# Tuning a nanobody against a Halostagnicola CheW-like protein

The target is a CheW-like domain-containing protein from Halostagnicola.

Target sequence: MEETNERDAVDVLEFELDTDGFCVEIGYIAEIVNCGELTNLPSTPAHIEGVLNLREEAVKVINLKRLLEVGEEYTDEKLIVFKRKDGADSRLGWLVDGVRGVHSFPPSEVEAGGDEPGVEGVIRQGDDFVIWLDPARMRI

Starting nanobody, numbered sequentially like the target: QVQLQESGGGLVQAGGSLRLSCAASGSISGMYRITWYRQAPGKQREWVATMMLRHLTLYASSVEGRFTLSRDNAKNTVYLQMNSLKPEDTAVYYCNLTRNKRDYWGQGTQVTVSS

Structure prediction before any mutation:
């Protein structure tokens, strides 16, 4: 049985919350849009910003800053829309400050994320760090 | 306005331990990043360790395994436990708080490790 090394690199979308870099695997993402007007959902957790109607599909918009407690002010409201999970009534989206671009990182550059919920790992970029989030491990 | 005060520095023999504190005062809300840097005379400031989010801690390779970050949220204080100290750890240690795209710095605390 042969392992393939060509499939080890992680392709991620890098984005910003405040001044910190974060990323998520590109394979989870359906699209990135500017966040338009939302329908407010009463009686939801504070991190649920509302619902966006995107081409006749409901997208539940997660205020990622509030969920991670990384502030609450947004400078540029981009929405990362994820692919629908099997059986889900709606898609999920993360509200972010901006998108830096798509990058690939070899597994050797990834450090463990420890006990932080939703953190798959940390990627070192020179003197900075990018926090790699796993949407499947986030409690939404 | 946020103000930071480092404390806990001093003179210690090699192999010894010190615990530094970074206490924040003023109005603090939301999550913030605390970073320790150090600077020896004539050298550039060097990253030591960072605490961010609720539980994420990161360390420079030169201190990993010897230094440990912790937080007391009731006191708005982050601690740097420094064990197995070496003469090359001698420096002024600074804490930095980053929140909402703003940086706050303390005035530093001297750590001197004698051989």
């Amino acid at each position: 049985m042969e392992e393939t090394n060509e499939r080890d690199a992680v392709d991620v979308l890098e984005f910003e919350l405040d001044t910190d870099g974060f990323c998520v695997e590109i394979g989870y993402i359906a699209e990135i849009v500017n966040c338009g007007e939302l329908t407010n959902l009463p009686s939801t957790p504070a991190h649920i910003e509302g619902v966006l109607n995107l081409r006749e599909e409901a997208v539940k918009v997660i205020n990622l800053k509030r969920l991670l407690e990384v502030g609450e002010e947004y400078t540029d409201e981009k929405l990362i829309v994820f692919k629908r999970k099997d059986g889900a009534d709606s898609r999920l989206g993360w509200l972010v400050d901006g998108v830096r671009g798509v990058h690939s990182f070899p597994p050797s550059e990834v450090e463990a994320g420890g006990d932080e919920p939703g953190v798959e790992g940390v990627i070192r970029q020179g003197d900075d760090f990018v926090i790699w989030l796993d949407p499947a491990r986030m409690r939404i | 306005q946020v103000q930071l005060q480092e404390s806990g520095g001093g003179l210690v023999q090699a192999g010894g331990s010190l615990r530094l504190s970074c206490a924040a005062s003023g109005s603090i809300s939301g999550m913030y990043r605390i970073t320790w840097y150090r600077q020896a005379p004539g050298k550039q400031r060097e990253w030591v360790a960072t605490m961010m989010l609720r539980h994420l801690t990161l360390y420079a390779s030169s201190v990993e395994g010897r230094f440990t970050l912790s937080r007391d949220n009731a006191k708005n204080t982050v601690y740097l436990q420094m064990n197995s100290l070496k003469p090359e750890d001698t420096a002024v240690y600074y804490c930095n708080l980053t929140r909402n795209k703003r940086d706050y710095w303390g005035q530093g605390t001297q750590v001197t490790v004698s051989s």

Every structure here is a prediction, and every claim about binding is inferred from those predictions rather than measured.

## 1. What does L56M+L58I do in CDR2?

The binder's L56 rests on target G113, V122 and I131 and makes a backbone hydrogen bond to E116, while its L58 lies against target V122 and F129.

The pair is expected to hurt, so the starting design remains the current lead. I58 keeps both contacts. M56 reaches target V119 but loses G113 and the bond to E116, which suggests that flexible methionine seats the loop less well than leucine.

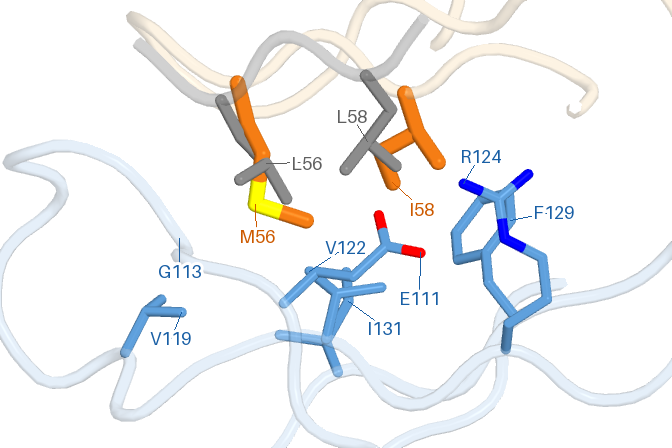
L56M+L58I beside target G113, V119, V122, F129 and I131, with old side chains in gray, new ones in orange and target residues in blue. Each close-up shows one of several predicted models, with close polar atoms joined by dashes; only those that persist from model to model count as bonds in the text.

## 2. How does Y32M+H55R+K101G fare?

In the binder, Y32 has no consistent partner, H55 touches target E116 and hydrogen-bonds to it through the backbone, and K101 lies against target D18 and T19, with a backbone bond to D18.

These swaps are expected to help, and all three carry forward. R55 keeps the bond to E116, adds a salt bridge to target D115 and leans on P117. M32 finds no regular partner, and G101 only grazes the target. A positive charge beside an acidic loop is the likeliest explanation, though no swap is tested alone.

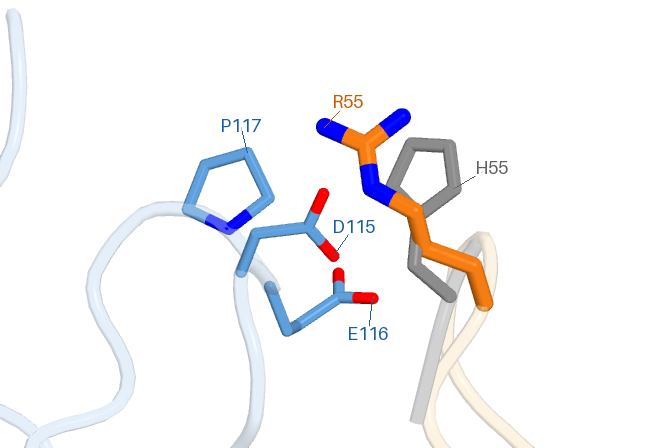
H55R next to target D115, E116 and P117.

## 3. What happens with M52F?

The binder's M52, in CDR2, sits against target D20, F129 and I131.

Phenylalanine is expected to help and joins the current lead. It keeps F129 and I131 and lets go of D20, so a rigid ring probably suits this hydrophobic strand surface. Elsewhere, binder M32 settles on target L17, W47 meets F129 and R54 gains a salt bridge to E116, although binder L56 and N100 lose backbone hydrogen bonds.

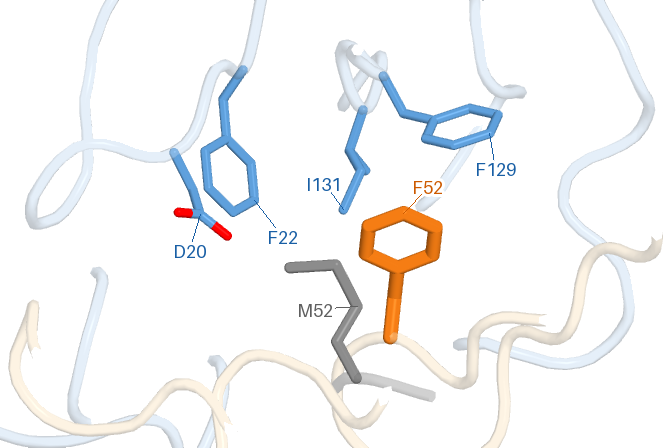
M52F among target D20, F22, F129 and I131.

## 4. What comes of F52N+L58M+N100D?

Binder F52 covers target F129 and I131, L58 touches E111, V122 and F129, and N100 in CDR3 only brushes D18, V70 and G71.

This variant is expected to hurt badly and is dropped. The prediction finds no reliable binding arrangement, leaving no contacts to read. Plausibly, polar asparagine is a poor cover for a hydrophobic patch, and aspartate is repelled by target D18, but the effects cannot be separated.

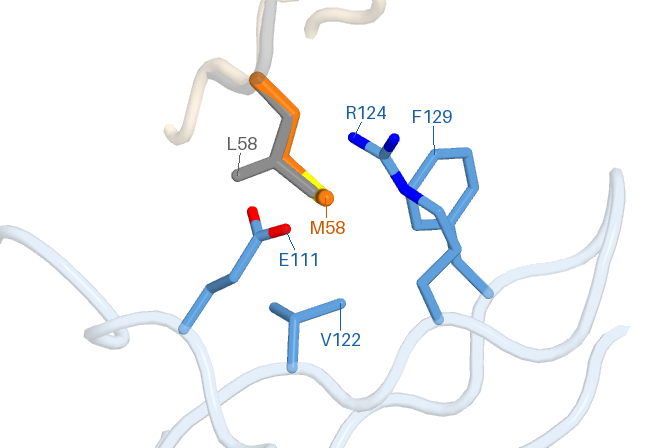
L58M, with the variant overlaid on the earlier design's pose, near target E111, V122, R124 and F129.

## 5. What does G30W do in CDR1?

The binder's G30 has no side chain and barely reaches the target loop at E69, V70 and G71.

The swap is expected to hurt a great deal, and glycine stays. W30 does lie against target V70 and G71, and binder L56 regains its backbone bond to E116. However, binder R54 loses its salt bridge to E116 and G101 loses a backbone bond to D18. The ring may shift the binder in this background, though these changes hardly explain so large a drop.

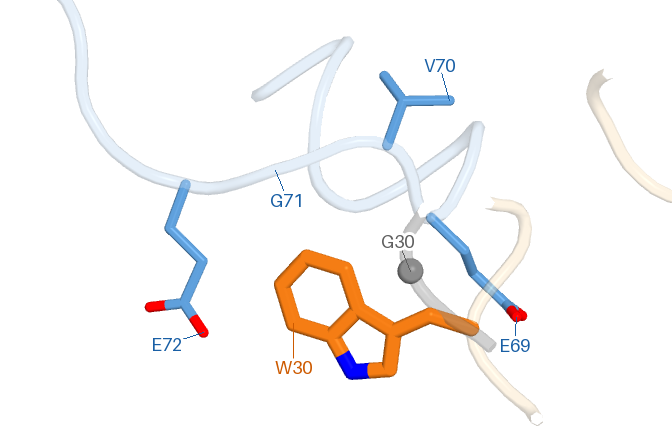
G30W alongside target E69, V70, G71 and E72.

## 6. What difference does L58V make?

The binder's L58 spans target E111, V122 and F129.

Valine is expected to help, so it enters the current lead. It touches only F129, which means that the favored design has fewer contacts at this position. Perhaps a compact hydrophobic side chain relieves crowding or avoids covering the charged E111, but the contacts alone do not settle it.

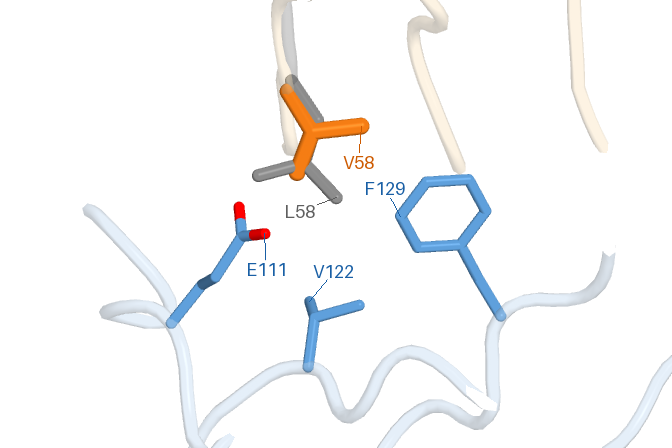
L58V near target E111, V122 and F129.

## 7. Where does R54K+R55L+N100I lead?

Binder R54 forms salt bridges with target E69 and E116, plus a backbone bond to E116. R55 hydrogen-bonds to the backbone of target D115 and also bonds to E116, while N100 skims D18, V70 and G71.

Together the swaps are expected to hurt severely, and none is kept. K54 holds only the bridge to E69, L55 trades its D115 hydrogen bond for simple contact, and I100 rests on D18. Binder L53 also comes away from target F22. A weaker polar network around the acidic loops is a likely cause.

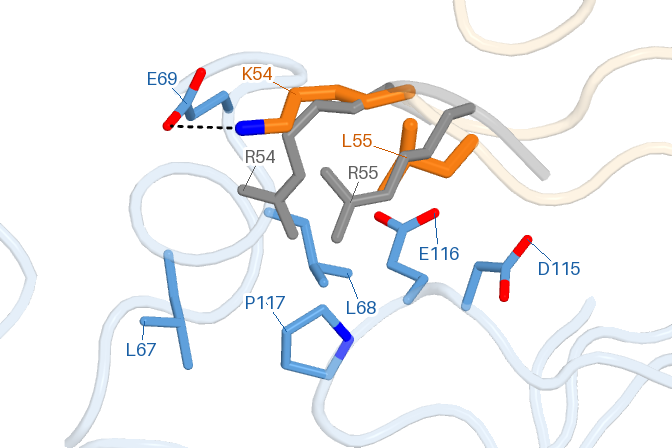
R54K+R55L with target L67, L68, E69, D115, E116 and P117.

## 8. What is the effect of R33Y?

The binder's R33, in CDR1, makes a salt bridge with target D20.

This single swap is expected to hurt heavily, so arginine stays. With tyrosine, no dependable complex is predicted at all. Tyrosine can donate a hydrogen bond but has no positive charge to pair with aspartate, which suggests that the salt bridge anchors the interface. The ring's shape could also contribute.

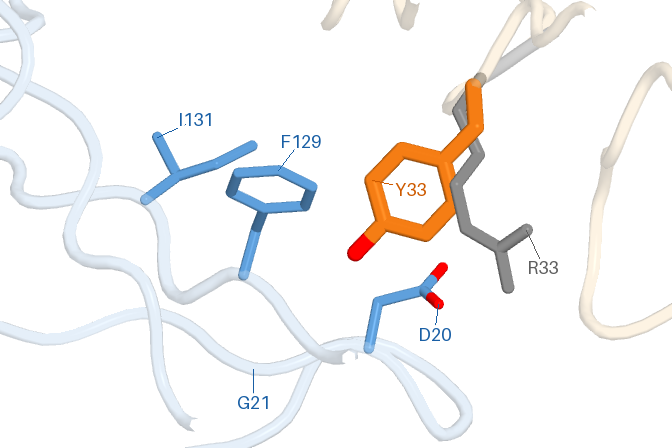
R33Y by target D20, G21, F129 and I131.

## 9. How does R54K+T98F+N100G play out?

Binder R54 links target E69 and E116. In CDR3, T98 has no lasting contact and N100 sits at the fringe of target D18, V70 and G71.

The combination is expected to hurt sharply, leaving the current lead in place. F98 lands on target D20, the partner of binder R33, and G100 hardly touches D18. K54 again keeps the salt bridge to E69 but not the one to E116, and binder L53 again loses F22. Arginine's broad charged tip may serve two acids better than lysine's, although both lysine variants carry other swaps.

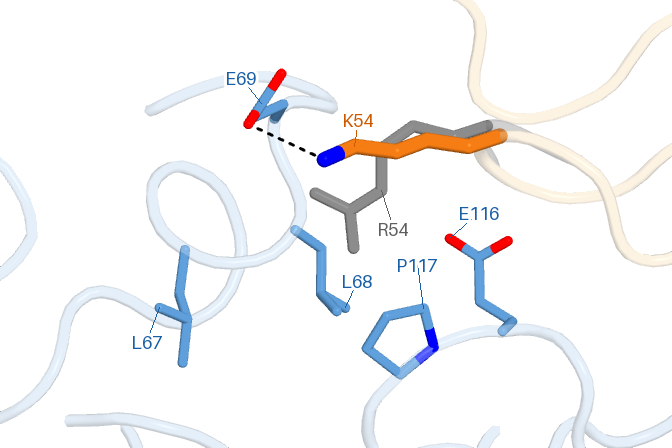
R54K amid target L67, L68, E69, E116 and P117.

## 10. What does G30W do alongside V58?

The current lead now carries V58, and its G30 only grazes target E69 and V70.

This time the swap is expected to make little difference, and it is not adopted. W30 spreads over target R66, E69, V70 and G71 without the losses seen in variant 5. The effect of a swap can apparently depend on the rest of the binder, and extra contact need not improve the prediction.

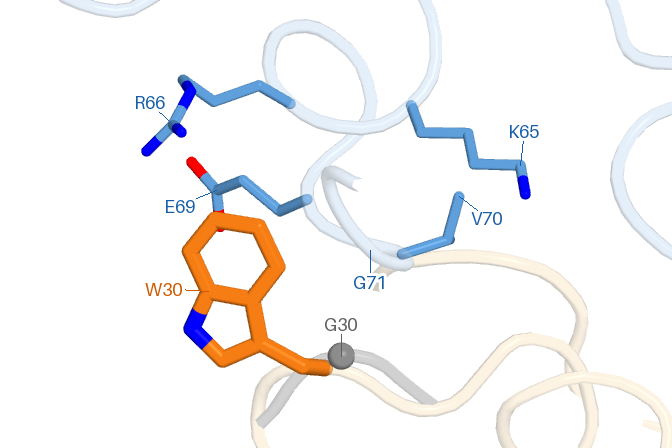
G30W against target K65, R66, E69, V70 and G71.

## 11. What about G30D+F52Y+N100F?

Binder G30 and N100 both lie at the edge of the interface near target V70, while F52 sits on target F129 and I131.

The three are expected to hurt and are set aside. Y52 keeps both partners and F100 gains V70 and G71, but binder W47 loses target R124. D30 still makes little contact. An acid near target E69 or a hydroxyl on the hydrophobic patch could be the cost, though neither is isolated.

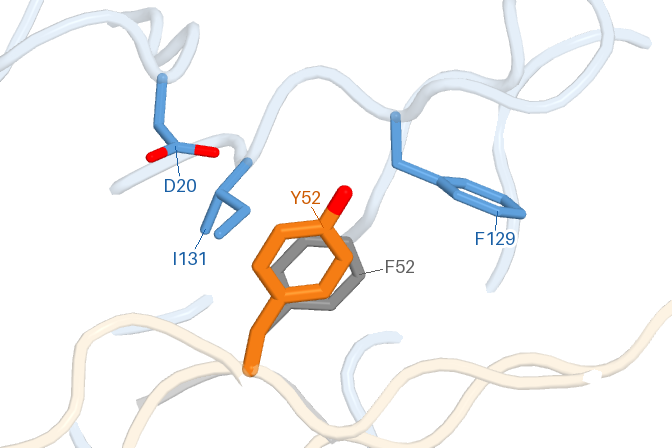
F52Y beside target D20, F129 and I131.

## 12. How does M32I+V58K turn out?

By now the binder's M32 nestles against target L17, D20, F22 and V70. Its V58 touches target F129.

Expect this pair to hurt considerably; the current lead stands. I32 keeps the same partners. K58 leaves F129, touching target V122 and hydrogen-bonding to the backbone of A112, while binder L56 loses I131. Suspicion falls on putting a long, charged side chain at a hydrophobic spot, though isoleucine's branching may matter too.

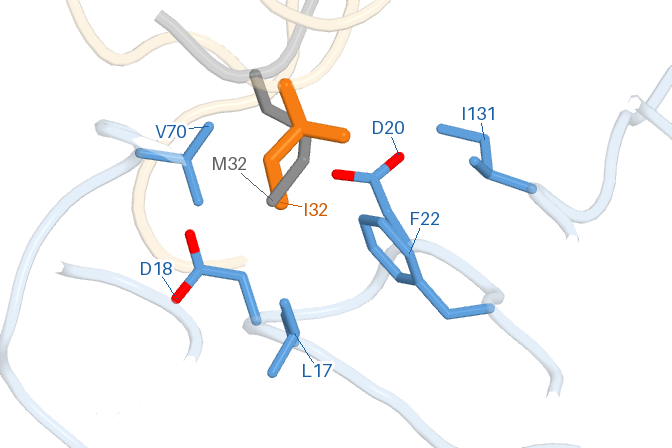
M32I surrounded by target L17, D18, D20, F22, V70 and I131.

## 13. What does G30W+M31V bring?

Binder G30 lightly brushes target E69 and V70, and neighboring M31 only just reaches V70.

The pair is expected to help and becomes part of the current lead. W30 lies on target R66, E69 and G71, V31 stays peripheral, and binder R54 gains contact with L68. Since G30W alone changes little in this background, M31V makes the difference when tryptophan is present. A smaller neighbor may let the ring settle, but valine is never tried without it.

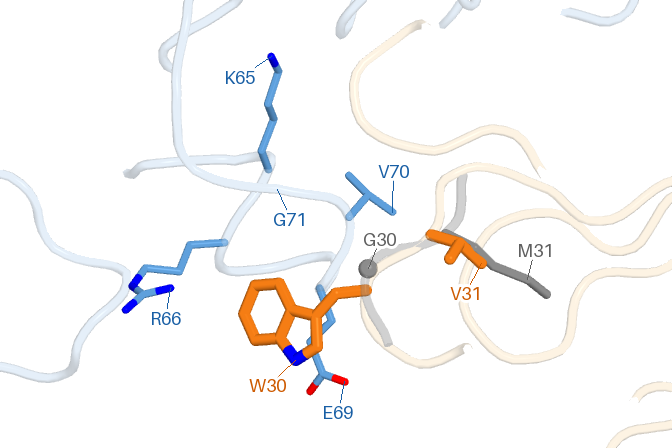
G30W+M31V along target K65, R66, E69, V70 and G71.

## 14. What follows from L56I+V58D?

The binder's L56 fits among target G113, E116, V119, V122 and I131, and V58 rests on target F129.

These swaps are expected to hurt greatly and are discarded. I56 retains every partner. D58 gains a salt bridge to target R124 but sits close to the like-charged E111, and both it and binder W47 lose F129. Repulsion and lost hydrophobic cover probably outweigh the new bridge.

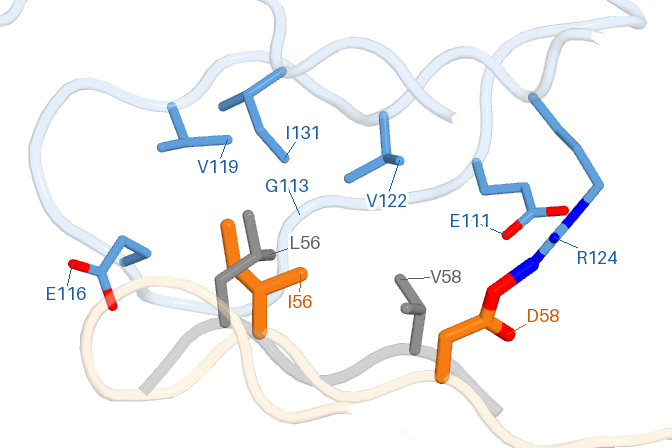
L56I+V58D with target E111, G113, E116, V119, V122, R124 and I131.

## 15. How does CDR2 respond to F52I+L53A+R55W?

Binder F52 and L53 together cover target F22, F129 and I131, with L53 also touching E116. R55 engages target D115, E116 and P117.

The variant is expected to hurt badly and is not kept. No trustworthy docking emerges, so any reason is a guess. Shrinking two hydrophobic side chains while removing a salt bridge probably takes away too much at once.

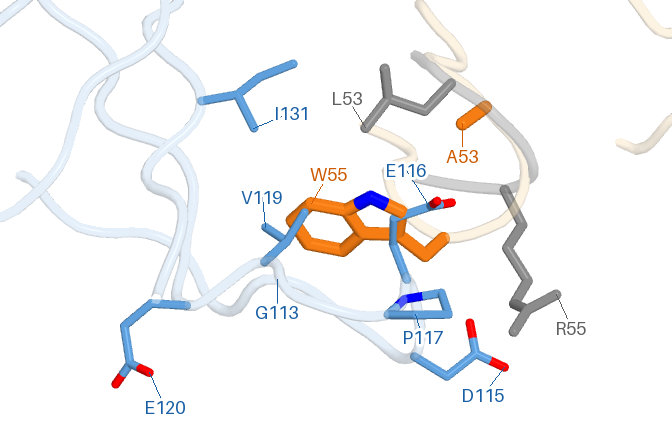
R55W+L53A, with the variant overlaid on the earlier design's pose, near target D115, E116, P117, V119 and I131.

## What does this target want from a binder?

The best design is variant 13, which carries G30W+M31V+Y32M+M52F+H55R+L58V+K101G. It has a confidently predicted interface and is expected to bind far better than the start.

Final sequence: QVQLQESGGGLVQAGGSLRLSCAASGSISWVMRITWYRQAPGKQREWVATMFLRRLTVYASSVEGRFTLSRDNAKNTVYLQMNSLKPEDTAVYYCNLTRNGRDYWGQGTQVTVSS

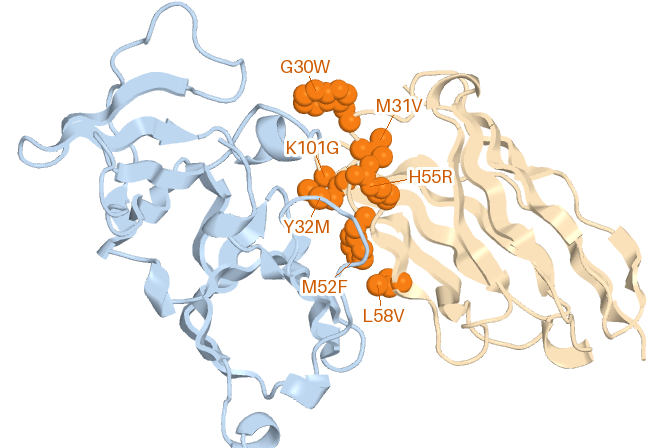
The whole final complex, with the target in pale blue, the binder in pale orange and side chains that differ from the start as orange spheres.

The predictions favor a hydrophobic center supplied mostly by CDR2. Binder F52, L53, L56 and a compact V58, joined by framework W47, cover target F22, V119, V122, F129 and I131. Binder M32 adds contact with target L17, F22 and V70.

Around that center, they favor arginines facing acids: binder R33 for target D20, R54 for E69 and E116, and R55 for D115. The evidence is most direct for R33. At the rim, tryptophan at binder position 30 is favored when paired with valine at 31.

The predictions argue against losing those arginines, placing either charge at binder position 58, or making position 52 smaller or more polar, though most of this evidence comes from combined swaps. They also caution against adding contacts for their own sake, since the smaller V58 is favored and W30 alone brings no gain.